The target is an SGNH/GDSL hydrolase family protein from Bacteroidota, possibly a single domain of it.

Target sequence: MQNKSAWTAFFSTSLLFLLVSVCQAQGTDSLRYLALGDSYTIGTSVEPAERFPMQLAKSLQQRGIAIQKPKIVARVGWSTDQLAAAMDRENLEGSTWDVVTLLIGVNNQYRGGALAQYKIEFEALLKRAIKLAGNDKKKVIVLSIPDYGVTPFGQRYQAGRISREIDEFNAANRKITEAHEVAYLDITPISREALKNKALIADDQLHPSGKMYERWVELLLRFFPEK

Starting binder sequence: MDDDDEPLYLRLDDGEIAEVLLFGVDQDDDGNVELVVHVQRRNGELYPYSAPADDTEEFYNLTRAQKRALFKKAAREGELVEIE

Computed backbone of the complex, before any changes:
Amino acid sequence: MQNKSAWTAFFSTSLLFLLVSVCQAQGTDSLRYLALGDSYTIGTSVEPAERFPMQLAKSLQQRGIAIQKPKIVARVGWSTDQLAAAMDRENLEGSTWDVVTLLIGVNNQYRGGALAQYKIEFEALLKRAIKLAGNDKKKVIVLSIPDYGVTPFGQRYQAGRISREIDEFNAANRKITEAHEVAYLDITPISREALKNKALIADDQLHPSGKMYERWVELLLRFFPEK
Amino acid sequence: MDDDDEPLYLRLDDGEIAEVLLFGVDQDDDGNVELVVHVQRRNGELYPYSAPADDTEEFYNLTRAQKRALFKKAAREGELVEIE
């Protein structure tokens, strides 16, 4: 009884936390969604409608939640410092955002960047995301870095090292995210299903397909009200 | 033999010759399309490069062989720039 209550309360608290934020936004205007990241956010090698921010917005609209087309600040190959610089150029501080997603770090690993530097820059980006969300931590969701070690590209390159380092980067970004009381969505296990299901990989043999993004959106939707 | 197995080398904008490991295509929020390649430089590290493209809709409908030919043409014409 006690353990079930604690588990239920933890899970319910996370859902209620995000649900309350979304409900409040629905009472005024359509939600403004800012998606921050790299190739996994811009949707390298898939149709624009298939990238996860666009699929999420469409799915929320189908639930009767008014949400605008996402503003996407992301580009293939961006590390934490490049995303930060791009955010400066976008002049985002003139607005407040109702939903902010942050998925960043694969290119820090990809280029052999130091984990210690990633931690510093990731935390800076997380703080900026919270500020852009009107200082409301409940409006921010961090996604873990998918494991490209399972893709045909990663299998030909250094799959074992890739998967281990992705786990290390994710352990770091998860700890930082949880310390800031921001929602953390662990999409890494589902990304690993691409090892045995090539429909989850785009034609470039590296990036997620639209079907993989659909799987991430199914998880993301758990943070929002149902119809 | 699948065209994807053929090695491709590019002369980059600084004159270095690098091996192309991966092709892709991106579209930003404004509808601008860019060709994307990942190359391995002599230091062993991987770098993304881009070149602009004219049309997003045709791009996503190209066969793999057509995409490969397009990237090889962009590379030959020196239209690839390191992503900043």
């Amino acid at each position: 009884m006690q353990n079930k209550s604690a588990w239920t309360a933890f899970f319910s608290t996370s859902l209620l936390f995000l649900l309350v934020s979304v409900c409040q936004a629905q009472g005024t205007d359509s939600l403004r969604y800012l998606a921050l990241g790299d190739s996994y956010t811009i949707g390298t090698s898939v149709e624009p409608a298939e990238r996860f921010p666009m699929q999420l917005a469409k799915s929320l609209q189908q639930r009767g939640i008014a949400i605008q087309k996402p503003k996407i600040v992301a580009r293939v190959g961006w590390s934490t410092d490049q995303l930060a610089a791009a955010m400066d150029r976008e002049n985002l501080e003139g607005s407040t955002w109702d939903v902010v997603t942050l998925l960043i770090g694969v290119n820090n690993q990809y280029r052999g960047g130091a984990l210690a530097q990633y931690k510093i820059e990731f935390e800076a980006l997380l703080k900026r995301a919270i500020k852009l969300a009107g200082n409301d931590k409940k409006k921010v969701i961090v996604l873990s870095i998918p494991d490209y070690g399972v893709t045909p590209f990663g299998q030909r390159y250094q799959a074992g090292r890739i998967s281990r380092e992705i786990d290390e980067f994710n352990a770091a970004n998860r700890k930082i995210t949880e310390a800031h009381e921001v929602a953390y969505l662990d999409i890494t296990p589902i990304s690993r299903e691409a090892l045995k299901n090539k429909a989850l990989i785009a034609d470039d043999q590296l990036h997620p397909s639209g079907k993989m993004y659909e799987r991430w959106v199914e998880l993301l939707l758990r943070f929002f009200p149902e119809k | 033999m699948d065209d994807d197995d053929e090695p491709l080398y590019l002369r980059l904008d600084d004159g270095e010759i690098a091996e192309v490991l991966l092709f892709g295509v991106d579209q930003d929020d404004d509808g601008n399309v860019e060709l994307v390649v990942h190359v391995q430089r002599r230091n062993g590290e991987l770098y993304p490069y881009s070149a602009p493209a004219d049309d997003t809709e045709e791009f996503y409908n190209l066969t793999r062989a057509q995409k490969r030919a397009l990237f090889k043409k962009a590379a030959r014409e020196g239209e690839l720039v390191e992503i900043e």

All structures and outcomes here were computed, and none was measured in an assay.

The first step, Leu22His on the binder's second strand, ranked about level with the starting design. Histidine kept leucine's packing against the target's Phe153 and Leu206 but not Asp204, and binder Leu46 lost touch with Phe153. New packing between binder Pro48 and target Arg111 may have compensated. The starting design remained the baseline.

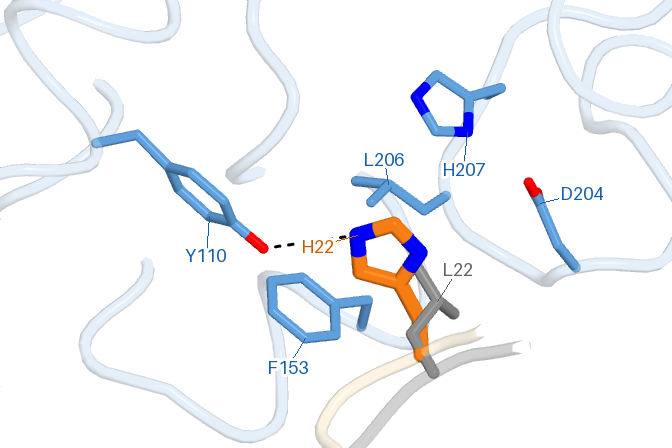
Leu22His near target Phe153, Asp204 and Leu206, with the old side chain gray, the new one orange and target residues blue. In every panel, a dashed line is a polar contact in that particular model; some don't hold up in repeat predictions, and the text doesn't count them.

Asp29Glu, in a binder loop, left the prediction essentially unchanged and was not kept. Both acids lay against target Ile72 and hydrogen-bonded to its backbone, so the extra methylene brought nothing new.

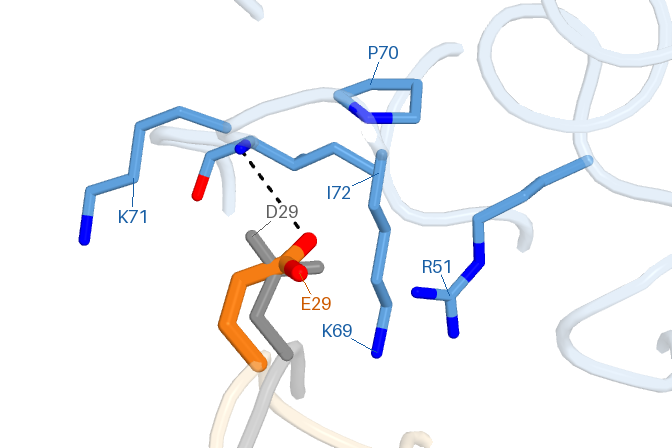
Asp29Glu with target Arg51, Lys69, Lys71 and Ile72.

Leu22Arg was strongly disfavored by the calculation and was dropped. The variant could not be placed reliably on the target, leaving no contacts to interpret. A long, charged side chain plausibly suited the hydrophobic surface of target Phe153 and Leu206 much less than leucine did.

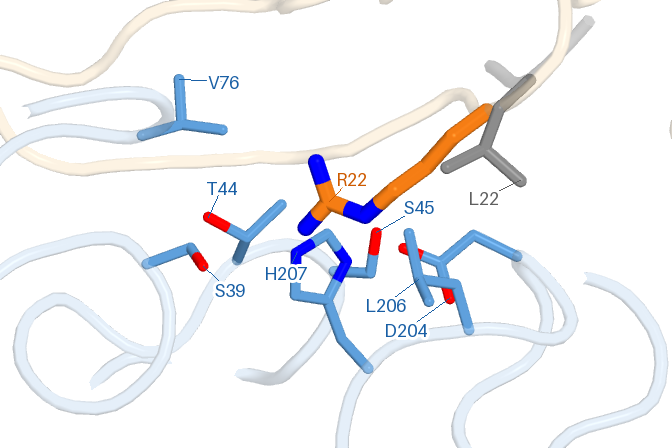
Leu22Arg laid onto the earlier design's pose, with target Asp204, Leu206 and His207.

Gly24Ala, on the second strand, came out ahead in the prediction and became the baseline. Glycine had only grazed target Ser45, while alanine came lightly against Thr44 and Asp204 as well. Binder Asp26 also gained a hydrogen bond to the backbone of target Val76. The methyl group may have filled a small gap or steadied the strand, since alanine is less flexible than glycine.

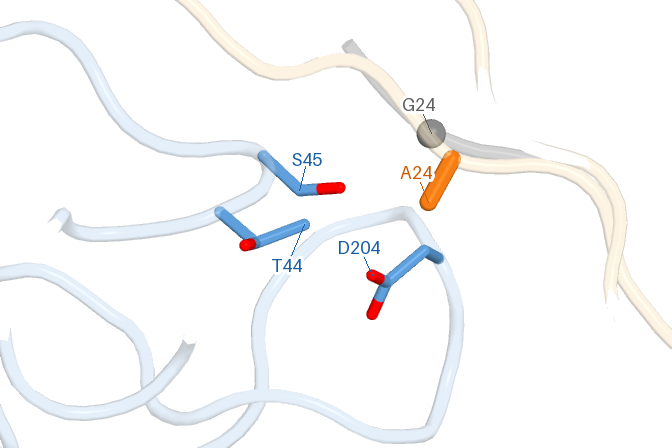
Gly24Ala beside target Thr44, Ser45 and Asp204.

On the binder's third strand, His38Phe was predicted to stabilize the complex and was carried forward. Histidine had rested against target Tyr110 and formed a hydrogen bond with it, whereas phenylalanine packed against target Val76. A nonpolar ring on this hydrophobic neighbor was apparently worth more than the polar bond it replaced.

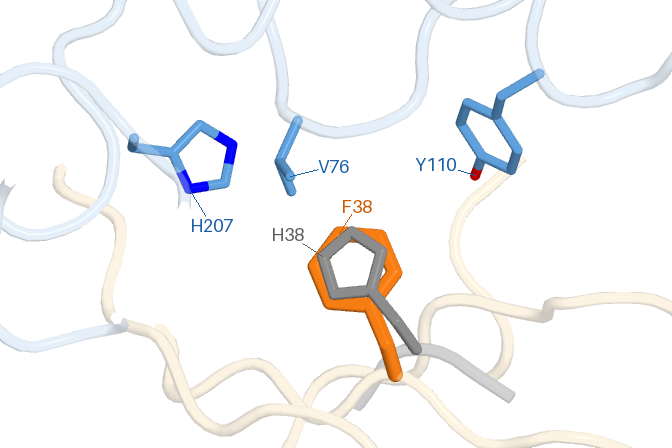
His38Phe among target Val76, Tyr110 and His207.

The next step repeated Leu22His, now with Ala24 and Phe38 in place, and it ranked worse than the baseline. Histidine again met target Phe153 and Leu206, and it traded packing on Asp204 for a hydrogen bond to that residue's backbone. Binder Phe38 also gained contact with target Tyr110. These contacts did not explain the decline, but the two histidine results suggested that a polar ring was tolerated only in some backgrounds. Leu22 stayed.

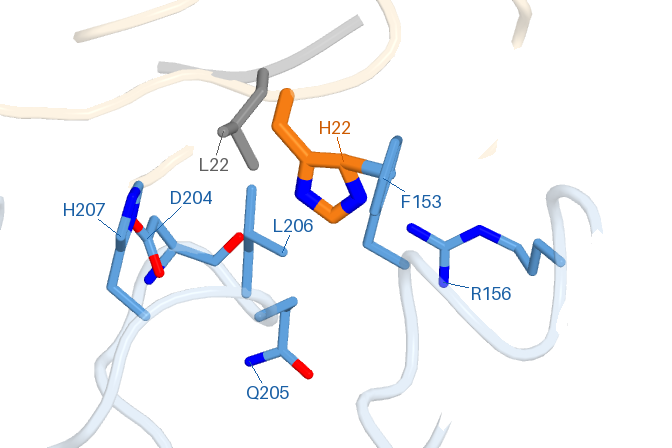
Leu22His with target Phe153, Arg156, Asp204 and Leu206.

Asp29Glu, also repeated, made no appreciable difference to the ranking. In this baseline the aspartate formed a salt bridge with target Lys71. Glutamate exchanged it for a hydrogen bond to the backbone of target Ile72, while binder Asp26 lost its bond to the target's Val76 backbone. The loop seemed to accept either arrangement, and Asp29 was retained.

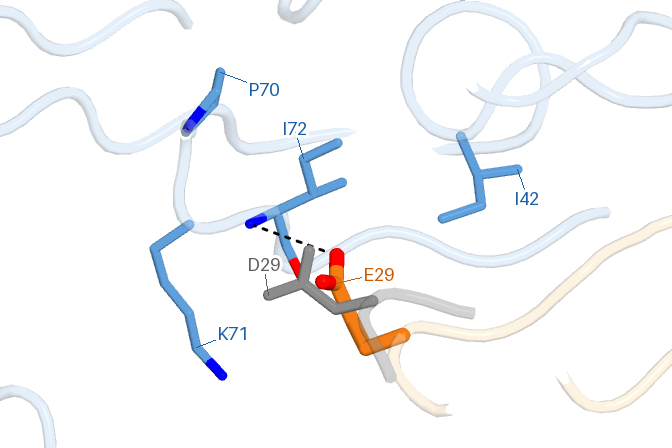
Asp29Glu next to target Pro70, Lys71 and Ile72.

At the binder's C-terminus, Glu84Arg was neither favored nor disfavored, and the baseline stood. Both residues hydrogen-bonded to target Trp78 through their own backbone, which probably explained why reversing the side chain's charge mattered so little.

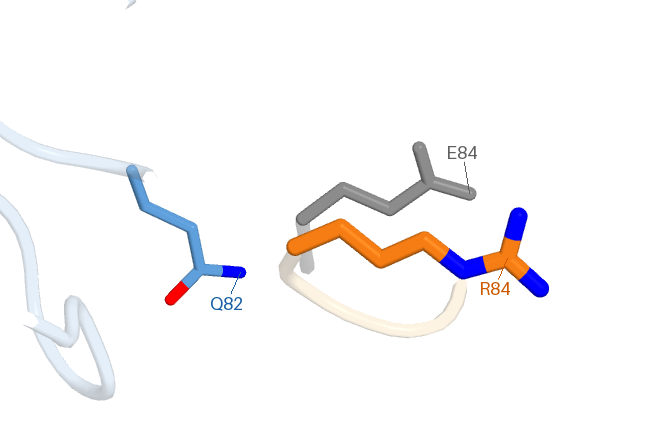
Glu84Arg near target Gln82.

Leu46Lys, in a binder loop, gave a better predicted binder and was adopted. Leucine had touched target Tyr110 and Phe153. Lysine kept only Tyr110 and brought its positive charge close to target Arg161, normally a liability. Binder Phe38 gained packing on Tyr110, which may have helped, but the contacts at position 46 itself did not account for the improvement.

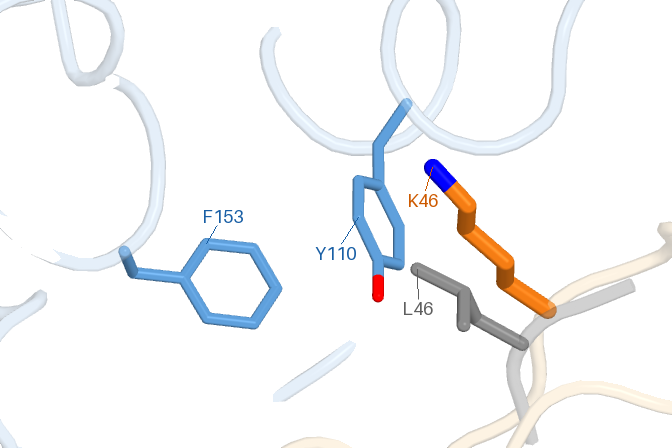
Leu46Lys with target Tyr110 and Phe153.

Phe38Ile came out behind in the prediction and was discarded. By now the phenylalanine packed against target Val76, Tyr110 and His207, whereas isoleucine merely brushed Tyr110 and Leu206. Binder Leu21 also lost contact with target Tyr157, although binder Ser50 gained a hydrogen bond to target Arg75. Taken with the histidine result, this suggested that the site needed both the reach of a ring and a nonpolar surface.

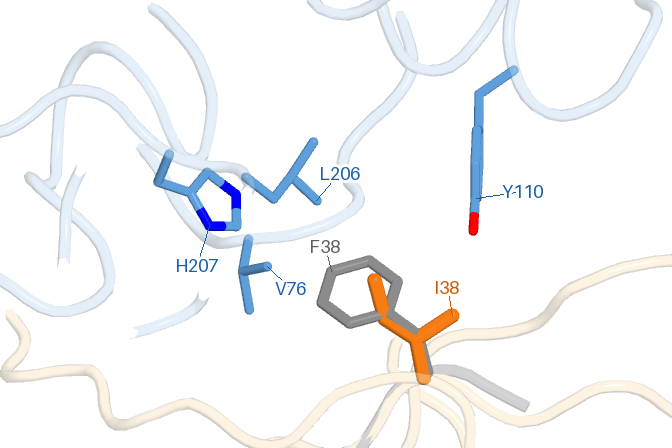
Phe38Ile among target Val76, Tyr110, Leu206 and His207.

Phe23Tyr, on the second strand, ranked about the same as the baseline and was not taken up. Either ring made only glancing contact with target Asp204, so the added hydroxyl had little to engage. The hydrogen bond from binder Ser50 to target Arg75 reappeared without evident benefit.

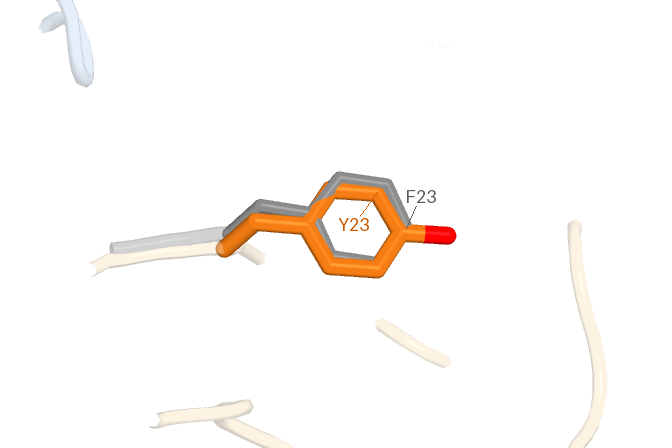
Phe23Tyr, with no target residue close enough to be drawn.

Further along that strand, Asp26Tyr was predicted to destabilize the complex, so Asp26 stayed. The aspartate had nestled against target Thr44 and Val76, hydrogen-bonding to Thr44 and to the Val76 backbone. Tyrosine lost these interactions and lay against target Ile42 and Arg51 instead, while binder Gln27 came away from target Pro48. New contacts from binder Ala24 to target Asp204 and from binder Asp29 to target Lys69 evidently did not make up for losing a compact polar anchor.

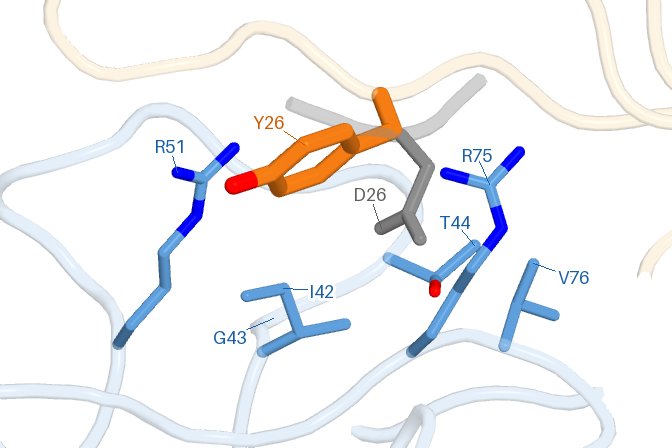
Asp26Tyr with target Ile42, Thr44, Arg51 and Val76.

Lys46Ile was disfavored by the calculation, and lysine was retained. Isoleucine still packed on target Tyr110 and removed the like-charge pairing with Arg161, so the contacts again offered no explanation. Since lysine had outranked both leucine and isoleucine, its length, flexibility or polar tip may have suited this loop better than a branched hydrophobic group.

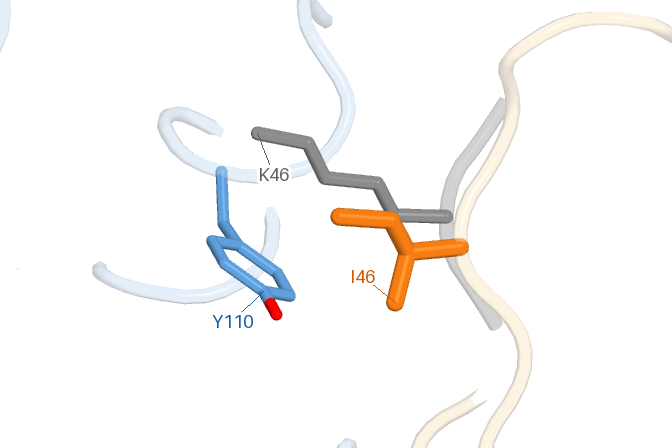
Lys46Ile beside target Tyr110.

Gln27Lys, on the second strand, ranked better and became the new baseline. Lysine preserved glutamine's packing on target Pro48 and its backbone hydrogen bond to target Arg51, and it also lay along target Glu47 and formed a salt bridge with it. That charge pairing was a likely source of the gain. Binder Asp29 also picked up a salt bridge with target Lys69, and binder Ala24 settled against target Asp204.

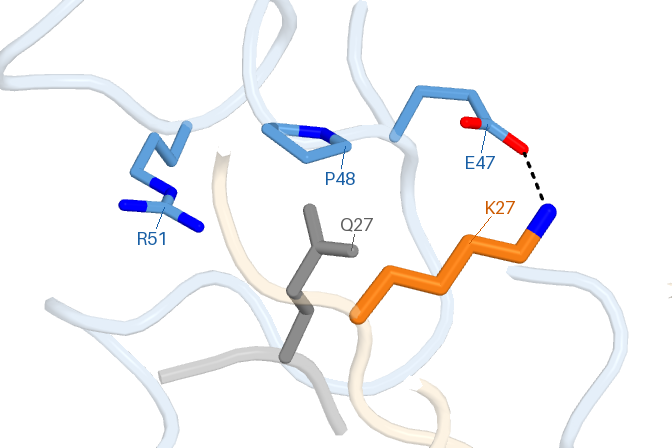
Gln27Lys with target Glu47, Pro48 and Arg51.

Val36Tyr, on the third strand, yielded a poorer predicted binder and was set aside. Tyrosine touched target Val76 just as valine had, and binder Ile83 now reached Val76 too. However, binder Asp26 lost its packing there and binder Ala24 left target Asp204, suggesting that the larger ring displaced the neighboring strand.

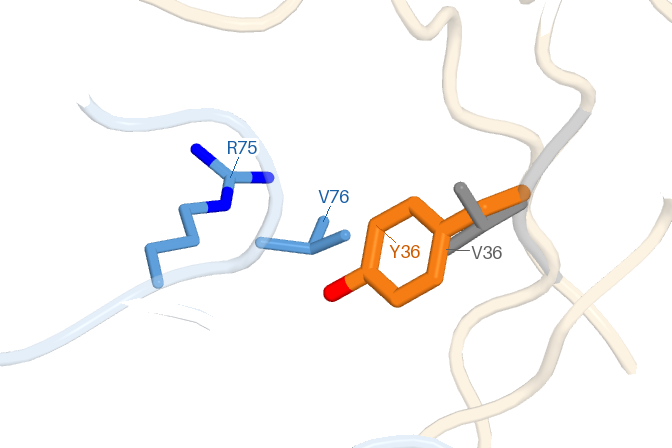
Val36Tyr next to target Arg75 and Val76.

Ala24Gln fell far behind the baseline in the prediction and was rejected. Alanine had sat against target Asp204, whereas glutamine extended to target Thr44 and His207. Binder Phe38 lost its contact with His207, and binder Tyr60 lost its contact with Asp204. The space seemed to hold a methyl group well but nothing as long as glutamine.

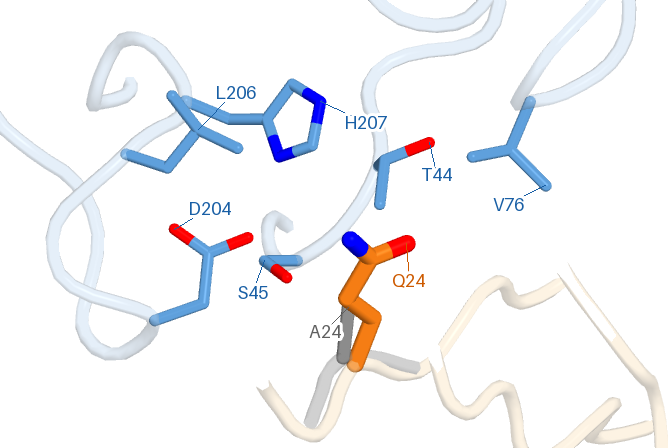
Ala24Gln among target Thr44, Ser45, Asp204 and His207.

The best design overall combined Gly24Ala, Gln27Lys, His38Phe and Leu46Lys. It ranked far better than the starting design, and its interface was predicted with confidence.

Final binder sequence: MDDDDEPLYLRLDDGEIAEVLLFAVDKDDDGNVELVVFVQRRNGEKYPYSAPADDTEEFYNLTRAQKRALFKKAAREGELVEIE

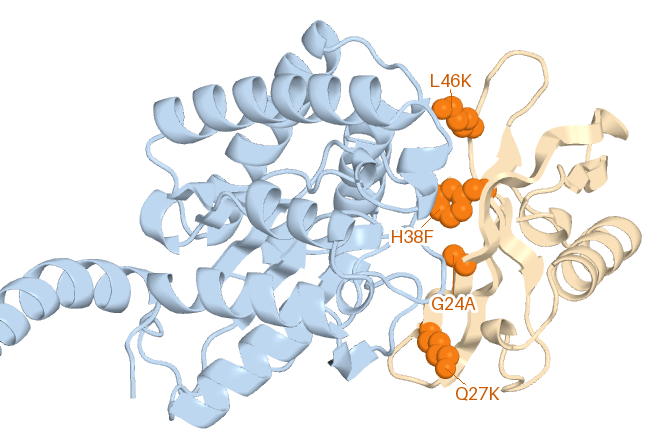
The final complex, with the target pale blue, the binder pale orange and the side chains that differ from the start as orange spheres.

Overall, the predictions favored a binder whose second and third strands fitted closely against the target's loops. On the second strand, that meant leucine at 22 against target Phe153 and Leu206, alanine at 24 beside Asp204, a small hydrogen-bonding aspartate at 26 against Thr44, and lysine at 27 paired with Glu47. On the third, it meant a compact valine at 36 on target Val76 and a nonpolar aromatic ring at 38 among Val76, Tyr110 and His207. Lysine was preferred at 46, where in the final model it hydrogen-bonded to the backbone of target Tyr110.

Other modelled contacts were never tested by an edit, including binder Leu21 on target Phe153, the backbone hydrogen bond between binder Val25 and target Ser45, and the salt bridge from binder Glu34 to target Arg75. Binder positions 23, 29 and 84 were indifferent to the substitutions tried. The predictions weighed most heavily against arginine at 22 and glutamine at 24, and also argued against tyrosine at 26 or 36, isoleucine at 38 or 46, and histidine at 22 once Ala24 and Phe38 were present.